Target, a Rieske domain-containing protein from Hymenobacteraceae (possibly one domain of it): MLTGFVACDETTDNPIIPNVLVNEQINLTNIQYNALRRDNGYVYLKSGVKGIILLHKTGDTYAAFERNCPYRPFDDCAQVSMDPSGFFMSDSCCQSVFDLNGFVTGGPSPYPLKQYSTSLTGNLLYINN

Starting binder, a 120-residue nanobody: QVQLQESGGGLVQAGGSLRLSCAASGSIISRNIPGWYRQAPGKQRELVAAINSDGITNYANSVKGRFTISRDNAANTVYLQMNSLKPEDTAVYYCNVVKPRPGEPLKEYWGQGTQVTVSS

Computed backbone of the complex, before any changes:
């Protein structure tokens, strides 16, 4: 049995975060996504386990982070948000802190944030498991 | 224990300017995330401006173009230059520094606040 065989791209596998279907198409020309026009701009999406932070990195590069915090992920409050400063993400419940690449920079989280795959074709950004 | 002390608040007429200063008692400004927040009576505390270790700034939409955050790492001080002040800028302004700590809870430092009052 190949139960341990997992194919990964730019997503970070996190065995404690529930695996739910994500299949989103974002039209970047819609005004509701204007925050994504700037580097480090972001929006929240309702997909995933507890939502997604969709972040514009640089150029044509985007990152989609699962908002379910890897520290005690079944707690109701285990949800990550962008800090008001815009420079890091955190879970105010456990005080875990993640940089804009999803890596732990503070607090108790044992894993980086789960990421979903992103791909851009023209003005359409696709977000998938 | 590091402490933050705000100064420079006061009463000013609409259209005027103020410069707030936040002095830290230890060397925490240069490697962390200092910012300014404000709280008006009956409202939640909100971000005004923040600056990261690379010098990148972020501003609330309501103050963009009017306020400028800056820092002096040698003086352990962060500043907020507030121009074109409006009555809705009236609030207590708080300095904040966020320090991420590997394997430990986030450390936040807050000042005690300085009152800014903008009269029409």

The site comprised a target loop from Asp83 to Phe88, a strand surface bearing Gln95 and Val97, and a second loop from Val104 to Gly107. The binder's Ile33, in CDR1, lay against the target's Phe87 and Phe88. CDR2 gathered around Ser85 and Phe87, while CDR3 reached Phe88, the strand surface and the second loop.

All complexes here were modeled, so structures and binding outcomes alike are predictions, not measurements. Numbering is sequential along each chain, with no antibody scheme. Mutations were always in the binder, and each step was compared with the parent sequence, the best design up to that point.

The first step put leucine in place of Pro102, a CDR3 residue that only grazed the target's Thr105 and Gly106. Predicted engagement of the target intensified. Leu102 packed against the target's Val104 and Thr105, and the binder's Ala50 gained contact with target Phe87. The longer nonpolar side chain probably covered surface that proline could not reach. This variant became the parent sequence.

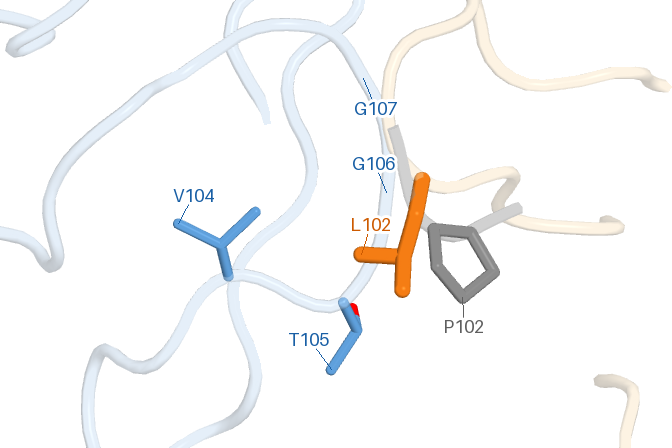
Leucine in place of Pro102 beside target Val104 to Gly107, with the old side chain gray, the new one orange and target residues blue. Each close-up shows one of several predicted models, with close polar atoms joined by dashes; the discussion ignores those that don't recur across predictions.

Step two placed threonine at Pro100, asparagine at Leu102, leucine at Gly103 and histidine at Leu106. Pro100 and Leu106 had touched target Val97, Leu106 also met target Gln95, and the Gly103 backbone hydrogen-bonded to target Gly107. Checked in silico, the set looked like a downgrade. No reliable pose emerged. Three nonpolar contact residues had turned polar, a plausible cost, though none could be blamed individually.

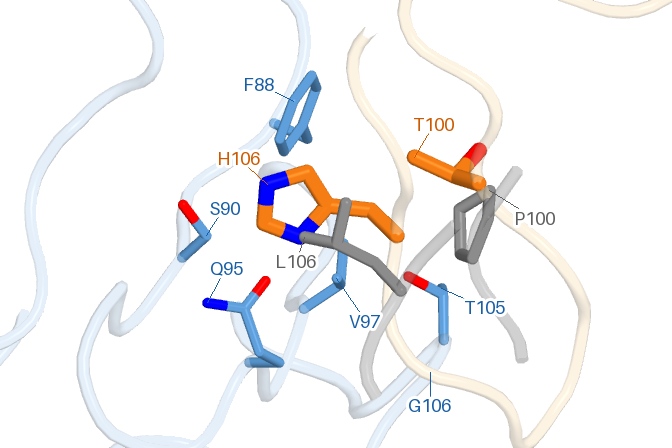
Histidine at 106 and threonine at 100, near target Phe88, Gln95 and Val97.

Step three introduced histidine in place of Asn52, which rested on target Phe87, and tyrosine in place of Leu102, the partner of target Val104 and Thr105. With these mutations, the binder was predicted to grip far worse. The model could not place it with confidence, and either ring may have crowded its site.

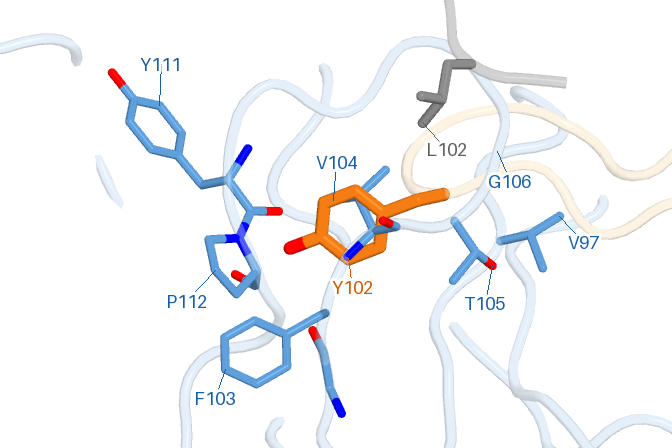
Tyrosine at 102, laid onto the parent's pose, near target Val104 and Thr105.

Step four tried isoleucine in place of Val98, a CDR3 residue lying against target Phe88. Modeled engagement persisted about unchanged. Ile98 kept that contact, while the binder's Leu106 lost target Gln95. The extra carbon seemed tolerated without adding much, and the parent sequence stayed.

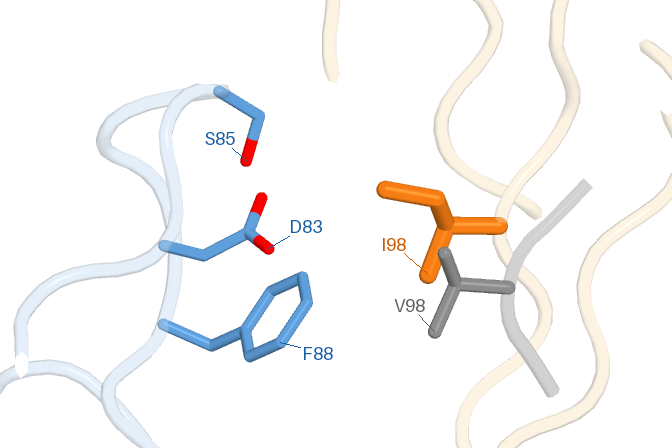
Isoleucine in place of Val98, with target Asp83, Ser85 and Phe88.

Step five placed glutamine at Ala50, serine at Asn52, asparagine at Leu102 and arginine at Pro105. Ala50 had touched target Ser85 and Phe87, Asn52 shared Phe87, and Leu102 and Pro105 met the second loop and target Gln95, respectively. In silico, this looked like a severe downgrade. No dependable pose remained, perhaps because polar groups replaced nonpolar packing in both CDR2 and CDR3.

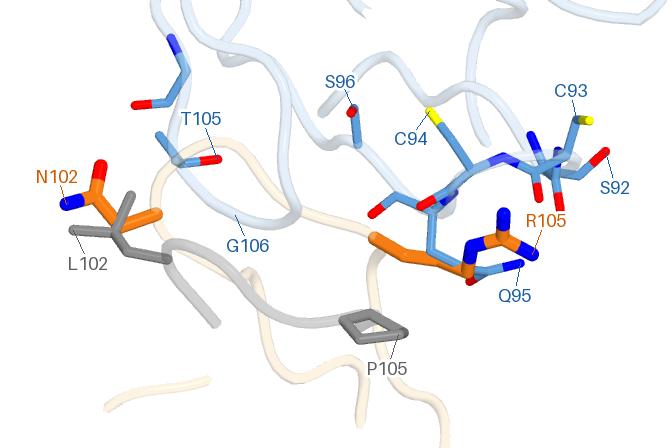
Asparagine at 102 and arginine at 105, laid onto the parent's pose, near target Gln95, Val104 and Thr105.

Step six put methionine in place of Asn58 and serine in place of Leu102. Besides touching target Phe87, Asn58 had hydrogen-bonded to the backbone of target Ser85, while Leu102 covered the second loop. The predicted grip became far worse, and the pose was uncertain. Methionine's side chain is ill suited to such a bond and serine offers little nonpolar surface, so either could have been responsible.

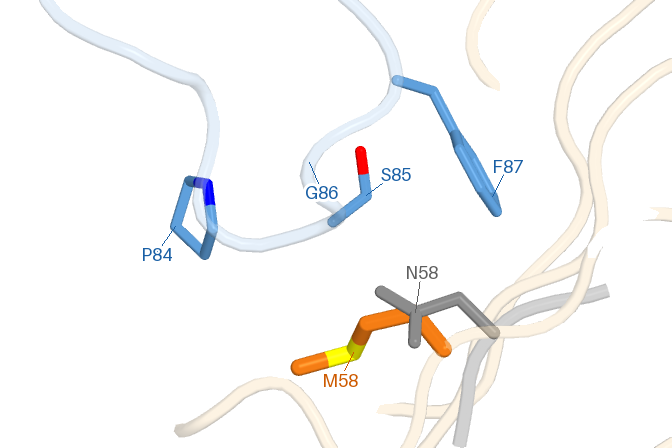
Methionine in place of Asn58 beside target Pro84 to Phe87.

Step seven brought glycine in place of Pro100, which lay on target Val97, and isoleucine in place of Leu102 on the second loop. Computed engagement waned sharply, leaving no trustworthy pose. Glycine removes packing and loosens a backbone, while isoleucine branches closer to the backbone than leucine does. Either might have unsettled CDR3.

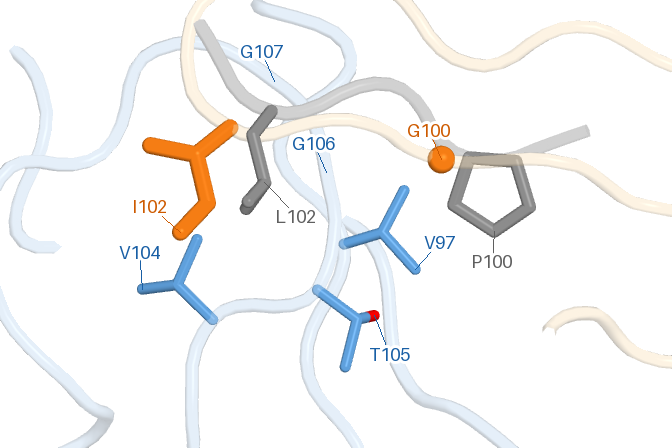
Isoleucine at 102 and glycine at 100, with target Val97 and Val104 to Gly107.

Step eight tested aspartate in place of Glu104, whose backbone hydrogen-bonded to that of target Gly107. Checked in silico, it looked like a downgrade, and the binder lacked a convincing pose. The contacts did not explain this, since aspartate retains both the charge and the backbone groups. It may have favored a different loop shape.

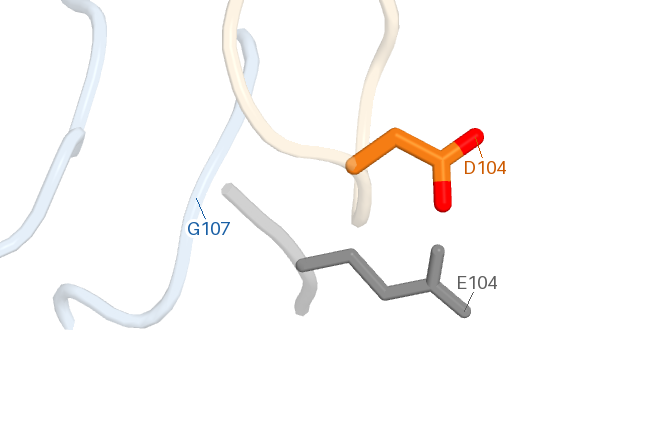
Aspartate in place of the binder's Glu104, near target Gly107.

Step nine placed tryptophan at both Ile51 and Thr57, leucine at Asn58 and threonine at Pro105. The first two had only brushed target Phe87, Asn58 bonded to target Ser85, and Pro105 touched target Gln95. With these four, the binder was expected to grip far worse. Its position could not be established. Two bulky rings may have distorted CDR2, and leucine could not supply asparagine's side-chain hydrogen bond.

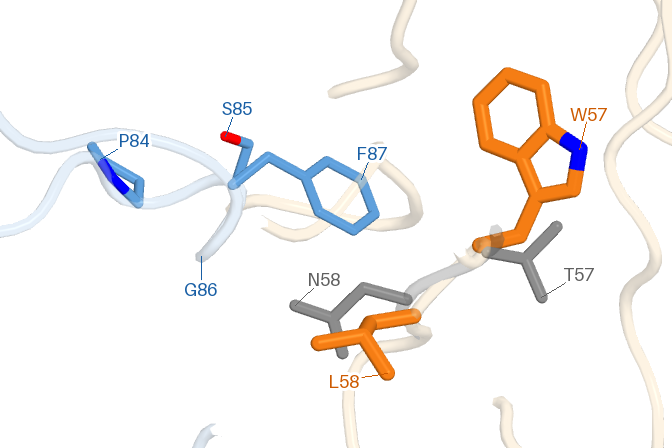
Leucine at 58 and tryptophan at 57, laid onto the parent's pose, beside target Pro84 to Phe87.

Step ten introduced aspartate in place of Ile56, on target Phe87, and isoleucine in place of Pro100, on target Val97. Predicted engagement intensified greatly. Asp56 still touched Phe87, while Ile100 spanned the target's Phe88, Val97 and Thr105. The binder's Leu102 gained a backbone hydrogen bond with target Thr105, although Arg101 and Gly103 lost theirs with target Gly107, and Leu106 left target Gln95. Filling the largely nonpolar space between the target's loops was a likely benefit, but neither mutation was tested alone. Both entered the parent sequence.

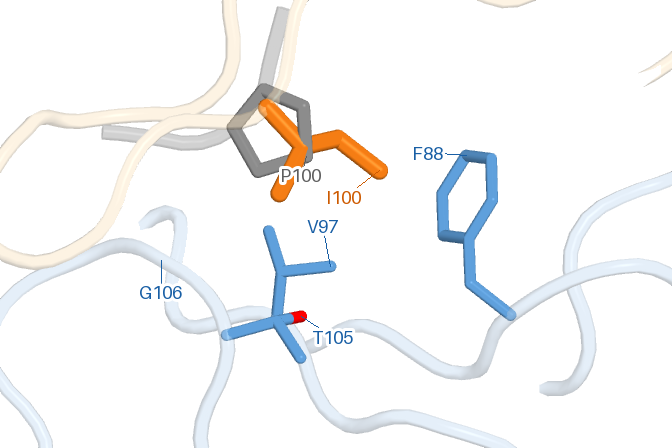
Isoleucine in place of Pro100 among target Phe88, Val97 and Thr105.

Step eleven put tyrosine in place of Glu108, whose negative charge sat near that of target Asp83. In silico, it looked like a wash. Tyr108 removed the like-charge pairing and hydrogen-bonded to Asp83, but perhaps water already screened the charges and competed for the bond. The parent sequence was retained.

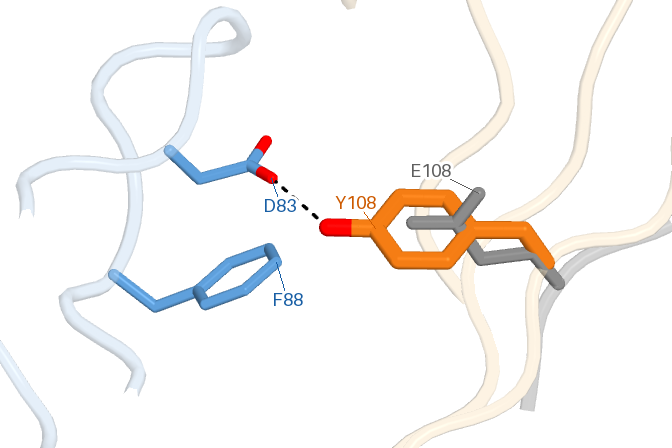
Tyrosine in place of Glu108, with target Asp83 and Phe88.

Step twelve combined alanine in place of Ser30 and proline in place of Ser53 with isoleucine at Val98 and tyrosine at Glu108. Neither serine had a steady target contact, whereas Val98 touched target Phe88 and Glu108 lay near target Asp83. With this combination, the modeled binder gripped better. Ile98 stayed on Phe88 and Tyr108 bonded to Asp83, while Ala30 and Pro53 made no lasting contact and Ala50 lost target Ser85. Ile98 and Tyr108 had each been neutral alone, so small effects may have added up, or proline may have stiffened CDR2. All four were carried forward.

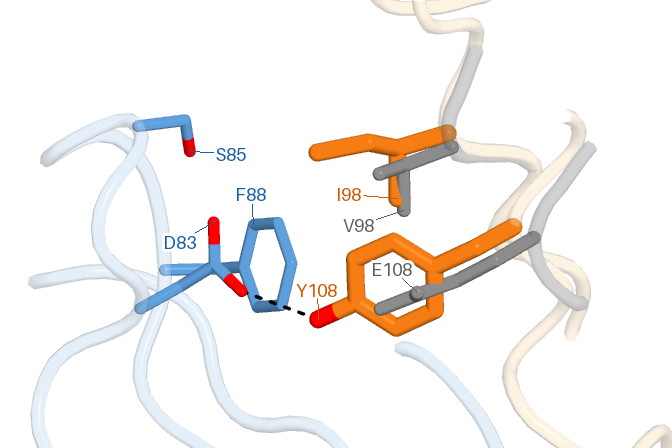
Isoleucine at 98 and tyrosine at 108, with target Asp83, Ser85 and Phe88.

Step thirteen placed glycine at Ala50, proline at Ile51, tyrosine at Arg101 and alanine at Leu102. Ala50 had rested on target Phe87, which Ile51 skimmed. Arg101 had brushed the second loop, where Leu102 packed and bonded. Predicted engagement waned steeply, with no credible pose. Trimming two contact side chains probably cost packing, and proline may have disturbed the strand leading into CDR2.

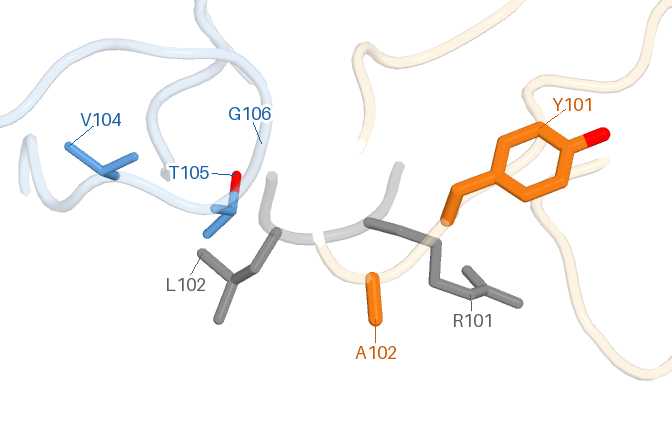
Alanine at 102 and tyrosine at 101, laid onto the parent's pose, near target Val104 to Gly106.

Step fourteen tried tyrosine in place of Leu106, by now against target Phe88 and Val97, and asparagine in place of Tyr108, the partner of target Asp83. Checked in silico, the pair looked like a downgrade. Tyr106 kept Val97 but traded Phe88 for target Gln95, and Asn108 made no steady contact. Since gaining the Asp83 bond had mattered little alone, a poor fit of the larger ring at 106 seemed the likelier cause.

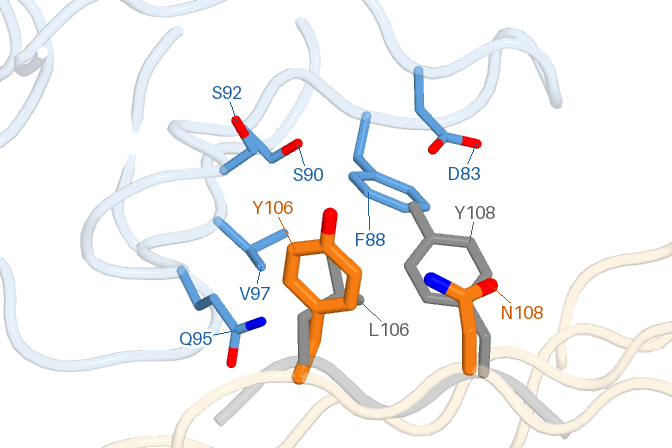
Tyrosine at 106 and asparagine at 108, near target Asp83, Phe88, Gln95 and Val97.

Step fifteen put methionine in place of Asn52, on target Phe87, and asparagine in place of Leu102, on target Val104 and Thr105. The computed grip was far worse, and no pose could be trusted. Asparagine is close to leucine in size but polar, so it may have suited the valine poorly, although Met52 could equally have interfered.

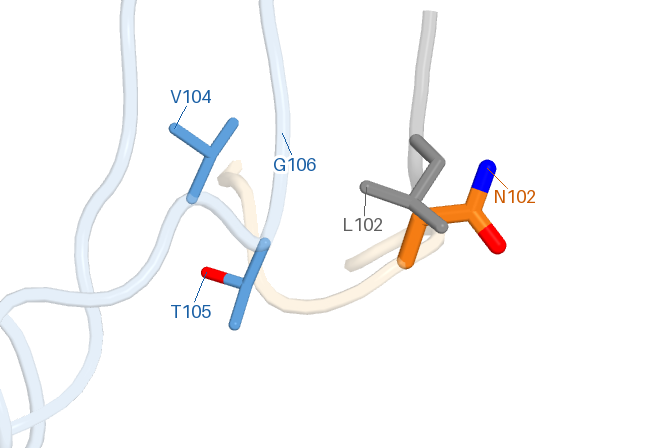
Asparagine at 102, laid onto the parent's pose, near target Val104 to Gly106.

Step sixteen introduced leucine in place of Ile98, on target Phe88, and methionine in place of Leu102, on the second loop. Modeled engagement waned markedly. Yet both new residues preserved the old contacts, and Ala50 regained target Ser85, so the contacts did not account for the loss. Side-chain shape may have mattered as well as nonpolar character.

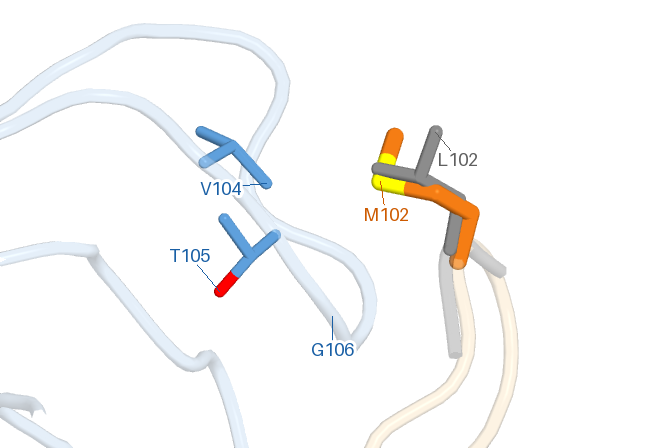
Methionine in place of Leu102 beside target Val104 to Gly106.

Step seventeen placed glycine at Asp56, serine at Asn58, phenylalanine at Leu102 and tyrosine at Leu106. The first two had touched target Phe87, with Asn58 also bonding to target Ser85, while the leucines covered the second loop and target Phe88 and Val97. In silico, this looked like a downgrade. Ser58 preserved the hydrogen bond, but Gly56 scarcely reached Phe87 and Ala50 lost it. Phe102 kept target Val104 and the backbone bond, yet neither it nor Ile100 packed against target Thr105. Tyr106 again traded Phe88 for target Gln95. Thinner packing at several places probably contributed.

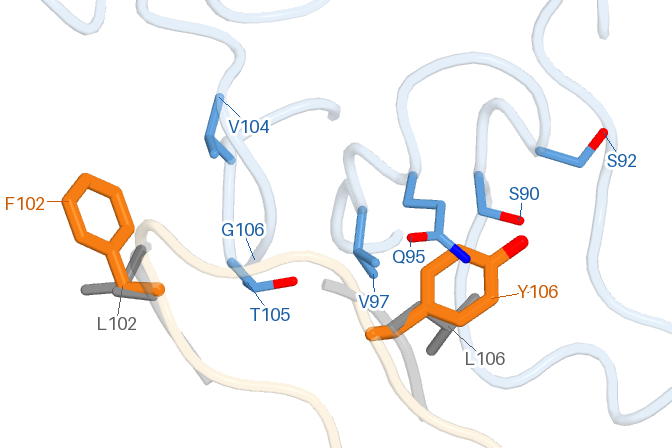
Tyrosine at 106 and phenylalanine at 102, near target Gln95, Val97, Val104 and Thr105.

Step eighteen tested proline in place of Leu106, on target Phe88 and Val97, and glutamine in place of Tyr108, bonded to target Asp83. With these mutations, the binder was predicted to grip about the same. Pro106 touched target Gln95 and Val97, Gln108 had no steady partner, and Ala50 regained target Ser85. The Asp83 bond thus seemed dispensable. Proline met the same residues as tyrosine had at 106, suggesting that bulk mattered more there than the loss of Phe88. The parent sequence stayed.

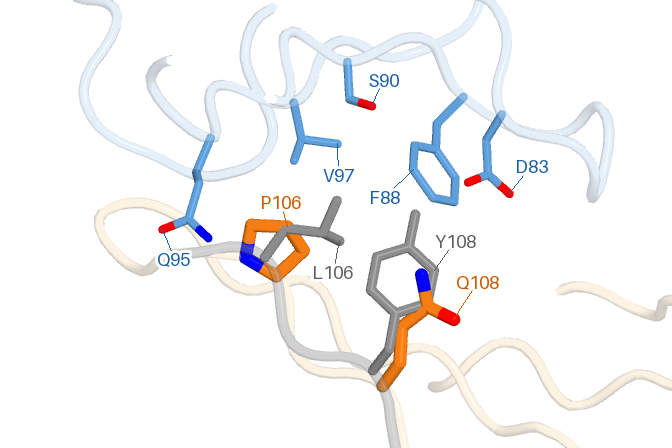
Proline at 106 and glutamine at 108, near target Asp83, Phe88, Gln95 and Val97.

The best design overall came from step twelve and carried Ala30, Pro53, Asp56, Ile98, Ile100, Leu102 and Tyr108. It had a confidently modeled interface and was predicted to bind far better than the starting nanobody.

Final sequence: QVQLQESGGGLVQAGGSLRLSCAASGSIIARNIPGWYRQAPGKQRELVAAINPDGDTNYANSVKGRFTISRDNAANTVYLQMNSLKPEDTAVYYCNVIKIRLGEPLKYYWGQGTQVTVSS

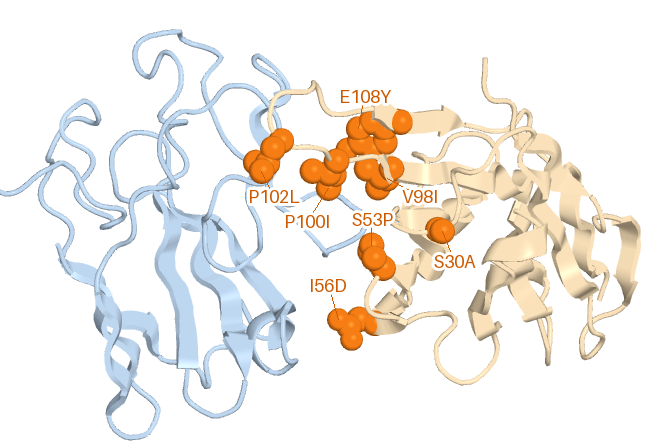
The final complex, with the target pale blue, the binder pale orange and side chains that differ from the start as orange spheres.

For this target, the predictions favored closely fitted aliphatic side chains in CDR3: isoleucine at 100 among target Phe88, Val97 and Thr105, leucine at 102 against target Val104 and Thr105, valine or isoleucine at 98 against target Phe88, and leucine or proline at 106 on target Val97. They also favored keeping the backbone bonds from the binder's Leu102 and Glu104 to the second loop. Around target Phe87, the preferred designs held Ile33, Ala50, Asn52 and Asp56, with Asn58 hydrogen-bonding to the backbone of target Ser85. Position 108 was more forgiving.

The predictions disfavored aspartate at 104 and every variant that replaced Leu102, removed the polar side chain at 58, or put tyrosine or histidine at 106. Apart from Asp104, these came with other mutations, so they warranted caution without establishing individual blame.